Side-Chain Replacements in a Nanobody Against a DUF4406 Protein

The target, a DUF4406 domain-containing protein from Oscillospiraceae: MKIYIAGKITGDPNYKSKFNAAHLSIVYQYDVPINPALLPAGLSKADYARICFAMIDTADKVMFLPDWQESPGARLEMEYCLYTGKDIEILPVIPEV

The starting nanobody: QVQLVESGGGLVQAGGSLRLSCAASGFTSRISFMAWYRQAPGKEREWVAAISAFNGNAKYADSVKGRFTISRDNAKNTVYLQMNSLKPEDTAVYYCYVDSDRDYWGQGTQVTVSA

Here is the predicted structure of the unmutated complex.
């Protein structure tokens, strides 16, 4: 199964760690991760949107990380997934201890 | 001023039904989608269902597929959650979510399912 990872990148100094954890969890289940955190820096927002929508279209399912609601980009991706009927999974928010 | 008003929660026996409503008002930006979340005591808040504001396509968490139905009244900006075949595990506070210019959350409505 091809799985796209959606979540907050801009404004999160730790985005690489959380995307890598999700990426490895997908590989561990013998699925294929599609990971936008691996895209090169320096592209425009429009270029990232074009690429990321193509990645979503390729994926069988989109996995939304718990912080997706804080990200305008991930909220746009959720709207797209719902509109197009793409399968989704939303990871639960973990309560602070 | 944006307001989300949930209603329809309550106490019901297992196997019963409830219908939740969330009336959304005061929005000056378009609504992109609406959703329901729930949180049981001592657990993480979890997504239940979502519906596109544009074409009404709906998606559900696996735990509620076939039992719950999300729907929307476009004229009133009201989202509903029809909950059938309720189980004690469905006991939680249910929160309305609206996606627009930012995330908006309701205050929650309690659903209690007794054995």
């Amino acid at each position: 199964m091809k799985i796209y990872i959606a979540g907050k990148i801009t404004g999160d100094p730790n985005y690489k760690s959380k995307f890598n954890a999700a990426h490895l969890s997908i590989v561990y289940q013998y699925d294929v991760p599609i990971n936008p955190a691996l895209l090169p820096a320096g592209l425009s927002k429009a270029d990232y949107a074009r690429i990321c929508f193509a990645m979503i279209d390729t994926a069988d399912k989109v996995m939304f990380l718990p912080d997706w609601q804080e990200s305008p980009g991930a909220r746009l991706e959720m709207e797209y997934c719902l509109y197009t009927g793409k399968d989704i999974e939303i990871l639960p928010v973990i309560p602070e201890v | 001023q944006v307001q989300l008003v949930e209603s329809g929660g309550g106490l019901v026996q297992a196997g019963g039904s409830l219908r939740l409503s969330c009336a959304a008002s005061g929005f000056t930006s378009r609504i992109s989608f609406m959703a329901w979340y729930r949180q049981a005591p001592g657990k993480e808040r979890e997504w239940v269902a979502a519906i596109s504001a544009f074409n009404g396509n709906a998606k559900y968490a696996d735990s509620v597929k076939g039992r719950f139905t999300i729907s929307r009244d476009n004229a009133k900006n009201t989202v509903y959650l029809q909950m059938n075949s309720l189980k004690p595990e469905d006991t939680a506070v249910y929160y309305c979510y609206v996606d627009s210019d930012r995330d908006y959350w309701g205050q929650g409505t309690q659903v209690t399912v007794s054995a």

The site was largely helical. Binder Phe33 lay against target Trp68, Met78, Glu79 and Leu82, while CDR2 covered target Leu82 and Tyr83. CDR3 reached target Gln69 and Arg75, and framework Trp47 rested on a strand bearing target Ile88 and Ile90. Residues are numbered sequentially along each chain, without an antibody numbering scheme.

All structures and outcomes here were computed, and none was measured. Each variant was built from and compared with the best design so far, called the reference.

1. Ser32 to Thr in CDR1 was paired with Phe54 to Leu in CDR2. Both original residues touched target Glu79, and Phe54 also met target Tyr83. The binder's predicted grip was loosened. No reliable pose emerged, and the effect of branching at 32 could not be separated from that of losing the ring at 54.

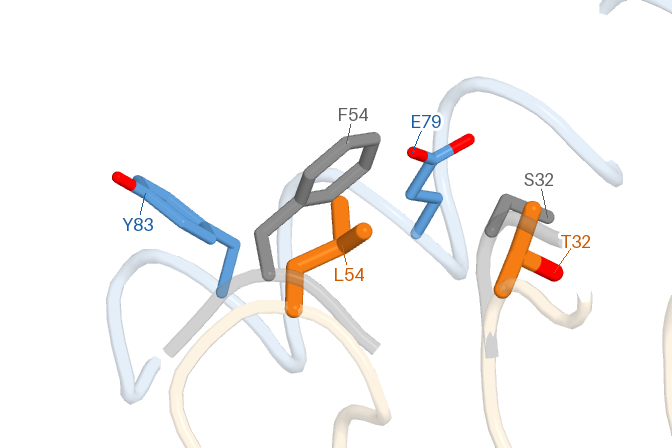
Ser32 to Thr and Phe54 to Leu near target Glu79 and Tyr83, with old side chains gray, new ones orange and target residues blue. In every panel, a dashed line is a polar contact in that particular model; the discussion ignores those that don't recur across predictions.

2. Asp99 to Val removed a CDR3 carboxylate that formed a salt bridge with target Arg75. The result was a probable improvement, and the variant became the reference. Val99 lay against Arg75, while binder Asp101 lost its backbone hydrogen bond to that residue. Nonpolar contact with the arginine's long side chain may have compensated, since exposed salt bridges often contribute little.

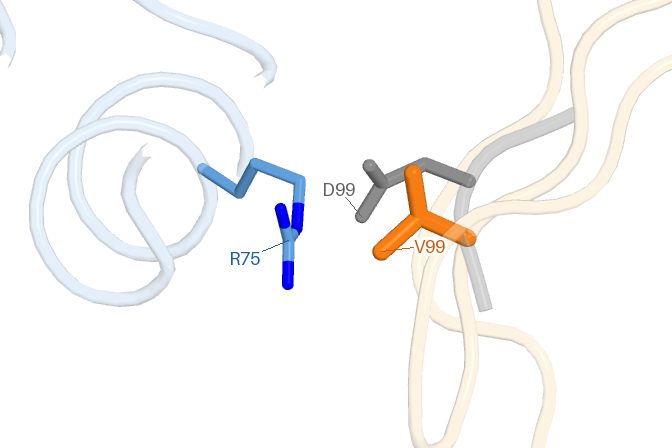
Asp99 to Val, with target Arg75.

3. Phe33 to Leu was combined with Asn57 to Leu. Phe33 touched target Trp68, Met78, Glu79 and Leu82, and Asn57 hydrogen-bonded to the backbone of target Leu82 and Tyr83. The variant was predicted to perform far worse than the reference and could not be placed with confidence. Leucine offers neither the ring's broad face nor the amide's hydrogen bonds, so either replacement could have been responsible.

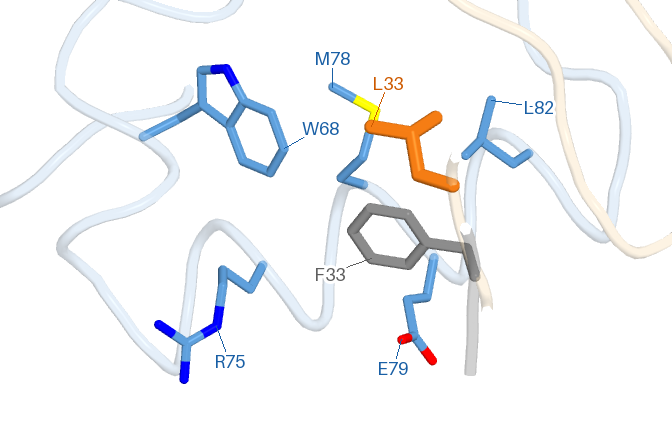
Phe33 to Leu, with target Trp68, Arg75, Met78, Glu79 and Leu82.

4. Phe54 to Ile accompanied Asp103 to Pro in CDR3. Phe54 had met target Glu79 and Tyr83, and Asp103 had touched target Arg75. The pair was expected to strengthen the complex greatly and was carried forward. Ile54 kept only the Tyr83 contact, while Pro103 met target Gln69. Binder Phe33 exchanged target Glu79 for Ile90, and framework Glu44 gained target Pro92 and Ile94, although binder Tyr37 lost a hydrogen bond and Val99 eased away from Arg75. Proline may have stiffened CDR3 favorably, but neither replacement was tested alone.

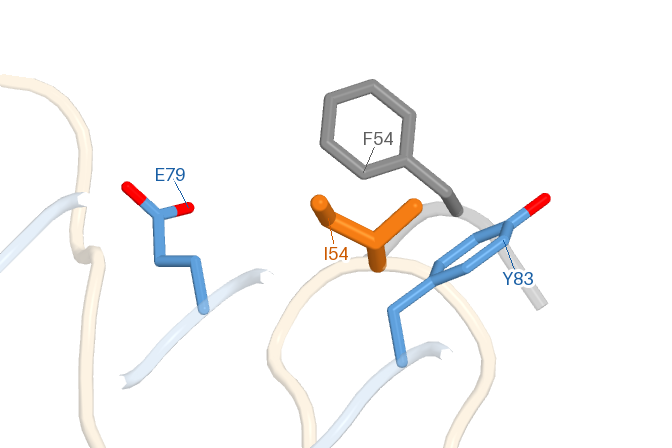
Phe54 to Ile, with target Glu79 and Tyr83.

5. Ser32 to Arg and Ile54 to Asn altered the contacts with target Glu79 and Tyr83, respectively. The modelled grip was greatly loosened. Arg32 formed a salt bridge with Glu79 and Asn54 still touched Tyr83, but the pose shifted, and binder Glu44 and Arg45 lost contacts along target Pro92 to Ile94. The new charge pair evidently did not offset the other changes.

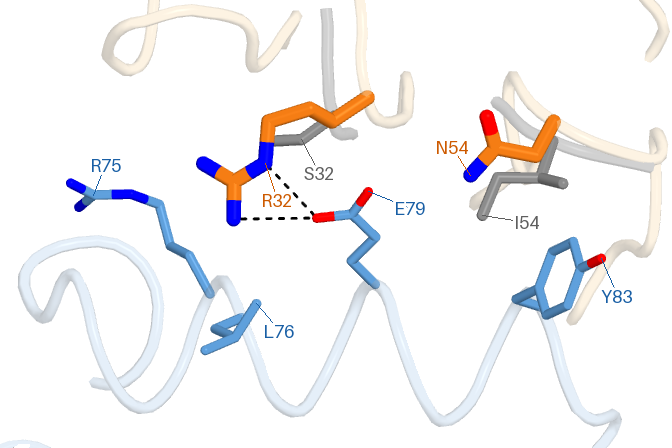
Ser32 to Arg and Ile54 to Asn, with target Arg75, Leu76, Glu79 and Tyr83 and the old binder laid onto the new pose.

6. Tyr97 to His and Pro103 to Ala were both made in CDR3. Tyr97 grazed target Trp68 and Gln69, and Pro103 lay against Gln69. A large impairment was predicted, with no dependable pose. Smaller side chains may have left this patch poorly covered, or alanine may have let the loop move too freely.

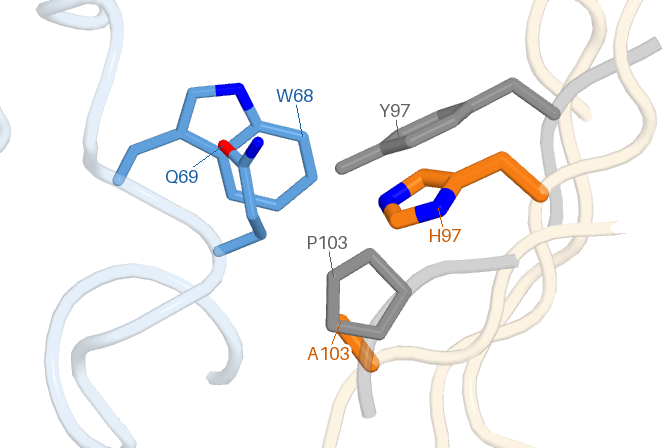
Tyr97 to His and Pro103 to Ala, with target Trp68 and Gln69.

7. Ser52 to Phe enlarged a CDR2 residue touching target Leu82, while Tyr97 to Asn removed the ring near target Trp68 and Gln69. In the prediction, this variant fell far below the reference. Phe52 reached target Glu79, Leu82 and Tyr83, and Asn97 hydrogen-bonded to Gln69. Other bonds appeared, but binder Phe33 and Glu44 lost contacts with target Ile90, Pro92 and Ile94. The added bulk may have unseated the binder, though losing Tyr97 could also have mattered.

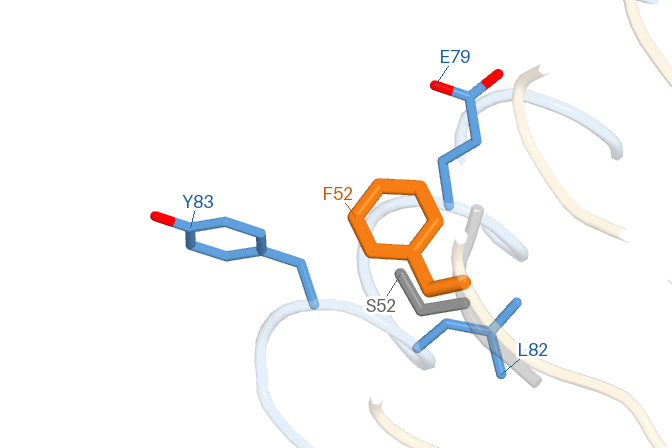
Ser52 to Phe, with target Glu79, Leu82 and Tyr83.

8. Asn55 to Ile and Asn57 to Leu replaced two CDR2 amides. Both hydrogen-bonded to the backbone of target Tyr83, and Asn57 also to that of Leu82. The pair was expected to weaken the complex severely, and the binder's position was uncertain. Backbone groups near a helix end need polar partners, which hydrocarbon side chains cannot supply, so lost hydrogen bonds were a plausible cause.

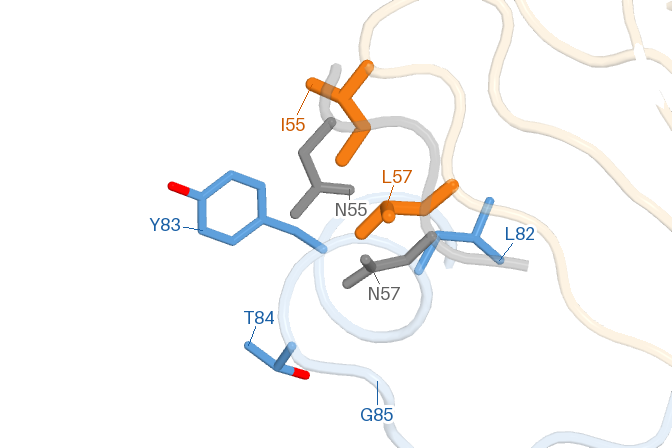
Asn55 to Ile and Asn57 to Leu, with target Leu82, Tyr83, Thr84 and Gly85.

9. Asn57 to Met was paired with Val99 to Tyr. Asn57 bonded to the target backbone at Leu82 and Tyr83, while Val99 only brushed target Trp68, Gln69 and Arg75. The predicted grip became much looser, and no trustworthy pose was found. The missing amide was again suspect, although tyrosine might also have crowded the site.

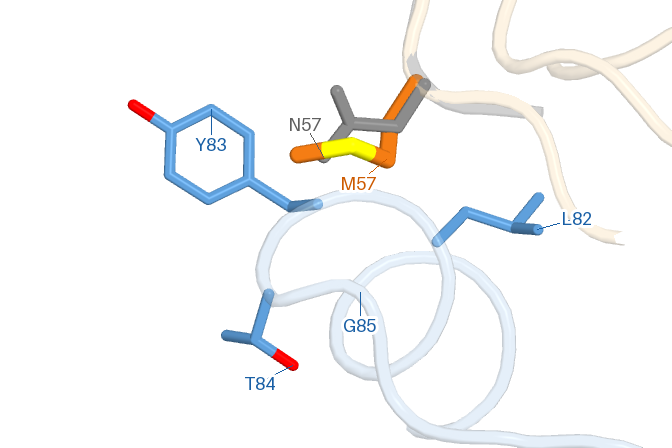
Asn57 to Met, with target Leu82, Tyr83, Thr84 and Gly85.

10. Ser32 to Arg was made alone, at the contact with target Glu79. The computed outcome was a large impairment, without a reliable pose. Although Glu79 offered an opposite charge, target Arg75 lay one helical turn away and may have repelled the incoming arginine.

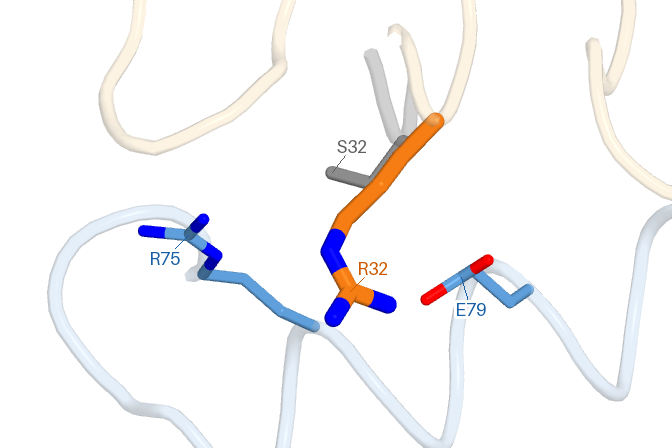
Ser32 to Arg near target Arg75 and Glu79, with the variant laid onto the earlier design's pose.

11. Arg30 to Asn removed a CDR1 salt bridge to target Glu79, and Pro103 to Leu replaced the ring against target Gln69. The variant was predicted to fare far worse than the reference, and its placement was unresolved. Loss of either the charge pair or the loop's rigidity could have accounted for this.

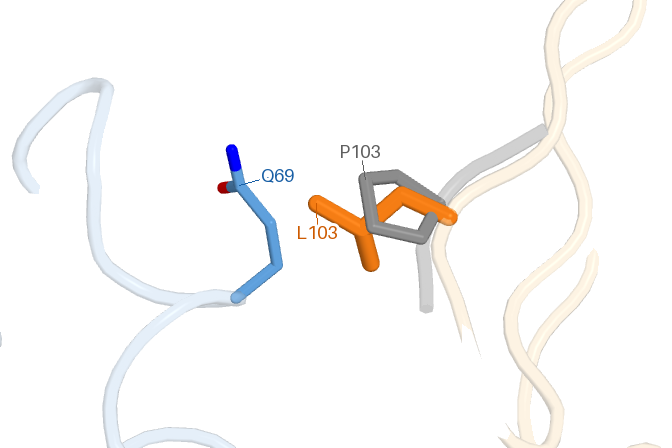
Pro103 to Leu near target Gln69, with the variant laid onto the earlier design's pose.

12. Phe33 to Glu was combined with Ile54 to Asn. Phe33 contacted target Trp68, Met78, Leu82 and Ile90, and Ile54 contacted target Tyr83. A much weaker complex was expected, and no convincing pose emerged. Burying a carboxylate among nonpolar residues is generally costly, though the polar replacement at 54 may have contributed.

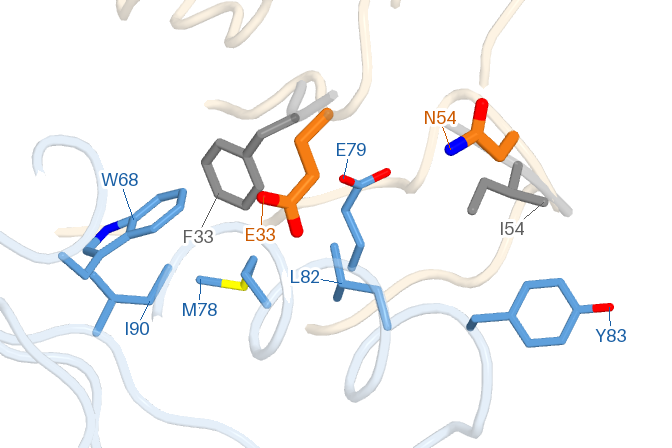
Phe33 to Glu and Ile54 to Asn near target Trp68, Met78, Glu79, Leu82, Tyr83 and Ile90, with the variant laid onto the earlier design's pose.

13. Ile54 to Gly removed the side chain against target Tyr83, and Tyr97 to Phe removed the hydroxyl from the ring skimming target Trp68 and Gln69. The predicted grip stayed about as it was, and the reference was retained. Gly54 scarcely reached Tyr83, whereas Phe97 sat more closely against Trp68 and Gln69. Binder Phe33 lost target Ile90, and Glu44 moved from target Pro92 and Ile94 to Val93. Gains and losses may have cancelled.

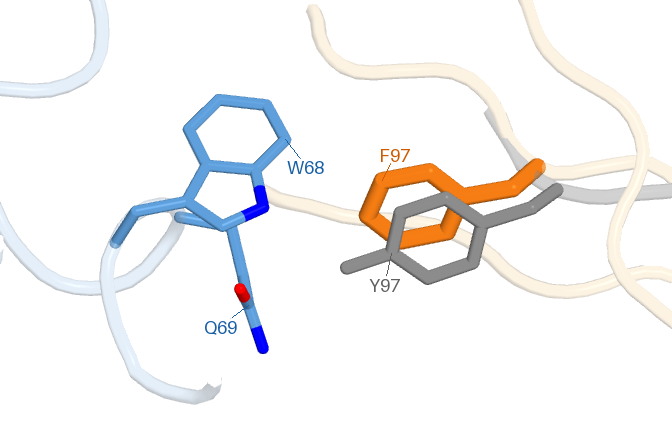
Tyr97 to Phe, with target Trp68 and Gln69.

14. Ile54 to Gly was next made alone, again at the contact with target Tyr83. A large impairment was predicted. Little of that contact survived, and binder Glu44, Arg45 and Ser100 lost interactions with target Ile94, Val93 and Arg75, respectively. The isoleucine therefore appeared to matter, and Phe97 had probably compensated for its absence in variant 13.

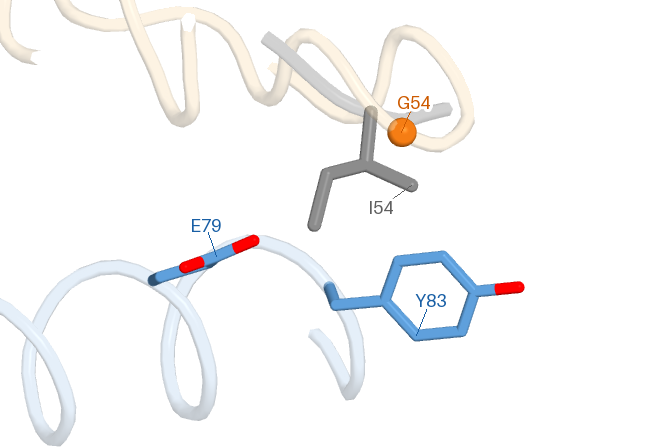
Ile54 to Gly, with target Glu79 and Tyr83.

15. Ser32 to Leu, at the contact with target Glu79, accompanied Tyr97 to Phe, at the edge of target Trp68 and Gln69. The variant's computed performance was far below that of the reference, with no secure pose. Since Phe97 had been tolerated in variant 13, the likelier cause was a bulky nonpolar leucine beside charged target residues.

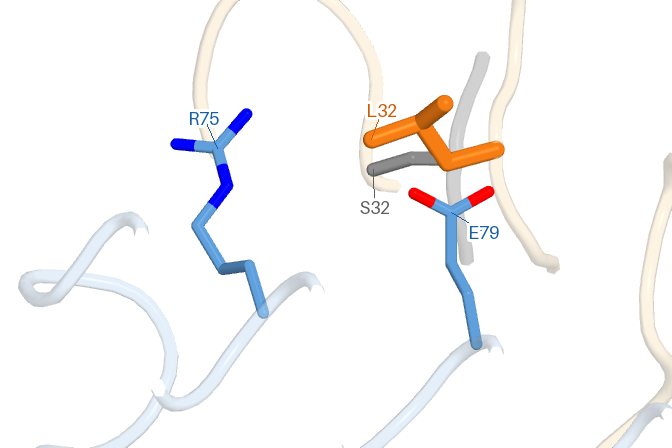
Ser32 to Leu near target Arg75 and Glu79, with the variant laid onto the earlier design's pose.

16. Ser32 to Arg was paired with Val99 to Asp. Ser32 touched target Glu79, while Val99 lightly met target Trp68, Gln69 and Arg75. The pair was expected to strengthen the complex, and the variant became the reference. Arg32 formed a salt bridge with Glu79 but lay close to the like-charged Arg75, which was now bridged by Asp99. Binder Phe33 returned from target Ile90 to Glu79, Tyr37 hydrogen-bonded to target Trp68, and Glu44 shifted to target Val93. Only Asp99 distinguished this design from variant 10, suggesting that it made Arg32 acceptable by balancing the charge of Arg75.

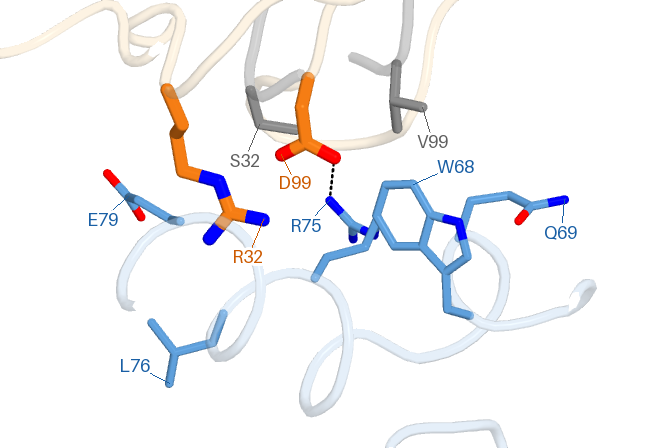
Ser32 to Arg and Val99 to Asp, with target Trp68, Gln69, Arg75, Leu76 and Glu79.

17. Asp101 to Ser and Arg102 to Gly removed two CDR3 charges that had only slight contact with target Arg75. The modelled grip was greatly loosened. Ser101 made a backbone hydrogen bond to Arg75, and Gly102 remained peripheral. These contacts did not explain the loss, which may have reflected a more flexible loop or altered charge balance.

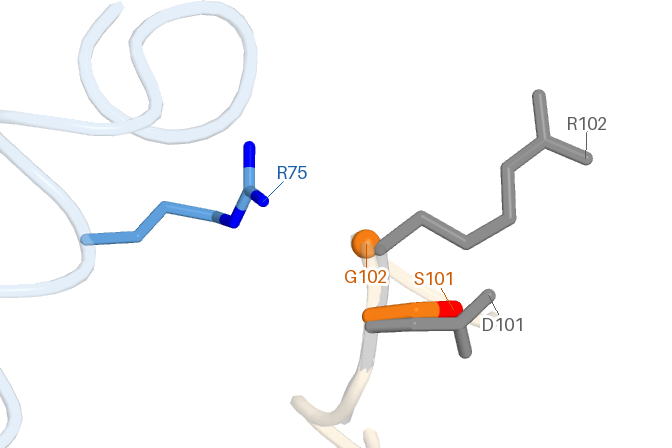
Asp101 to Ser and Arg102 to Gly, with target Arg75.

18. Ala50 to Trp was combined with Asn55 to Leu in CDR2. Ala50 touched target Leu82, and Asn55 lay against target Tyr83 and hydrogen-bonded to its backbone. The prediction was a large impairment, with no credible pose. Tryptophan may not have fitted the space occupied by alanine, and leucine could not supply the hydrogen bond.

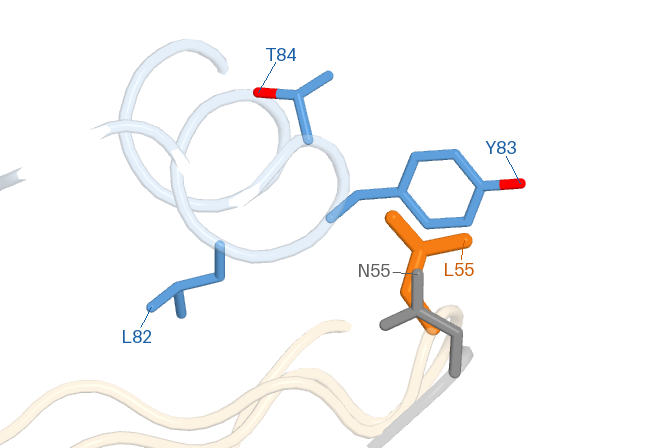
Asn55 to Leu near target Leu82, Tyr83 and Thr84, with the variant laid onto the earlier design's pose.

The best design overall was variant 16: QVQLVESGGGLVQAGGSLRLSCAASGFTSRIRFMAWYRQAPGKEREWVAAISAINGNAKYADSVKGRFTISRDNAKNTVYLQMNSLKPEDTAVYYCYVDSDRPYWGQGTQVTVSA

It differed from the start by Ser32 to Arg, Phe54 to Ile and Asp103 to Pro, with Asp99 restored. It was predicted to bind far better than the starting nanobody, and its interface was modelled with confidence.

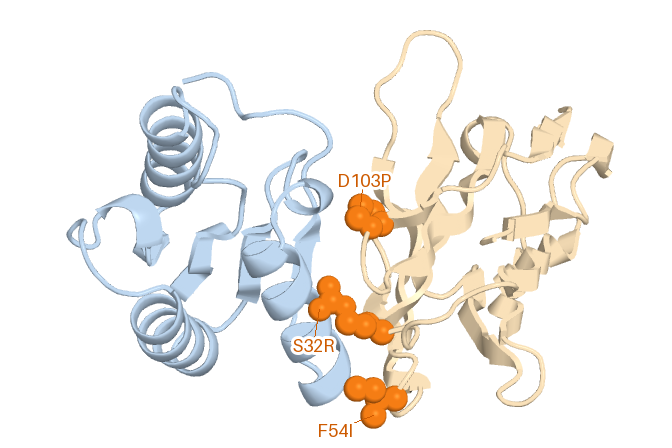
The final complex, with the target pale blue, the binder pale orange and side chains that differ from the start as orange spheres.

The predictions favored a nonpolar center, with binder Phe33 against target Trp68, Met78 and Leu82, and Ile54 against target Tyr83. Around it, they favored amides at binder 55 and 57 for the target backbone, small residues at 50 and 52, an aromatic ring at 97, and proline at 103 beside target Gln69. Much of this evidence came from paired replacements, so individual contributions remained uncertain. Binder Trp47 on target Ile88 and Ile90, and Lys59 bridging target Asp87, also supported the interface but were never varied.

At target Glu79 and Arg75, the predictions favored a matched set of charges: binder Arg30 and Arg32 for the glutamate, and Asp99 for the arginine. Valine was preferred at 99 in an earlier design with Ser32, so the choice appeared to depend on context. The changes to avoid were Arg32 without Asp99, a charge at 33, nonpolar residues at 55 and 57, bulk at 50 or 52, glycine alone at 54, and stripping both charges from 101 and 102.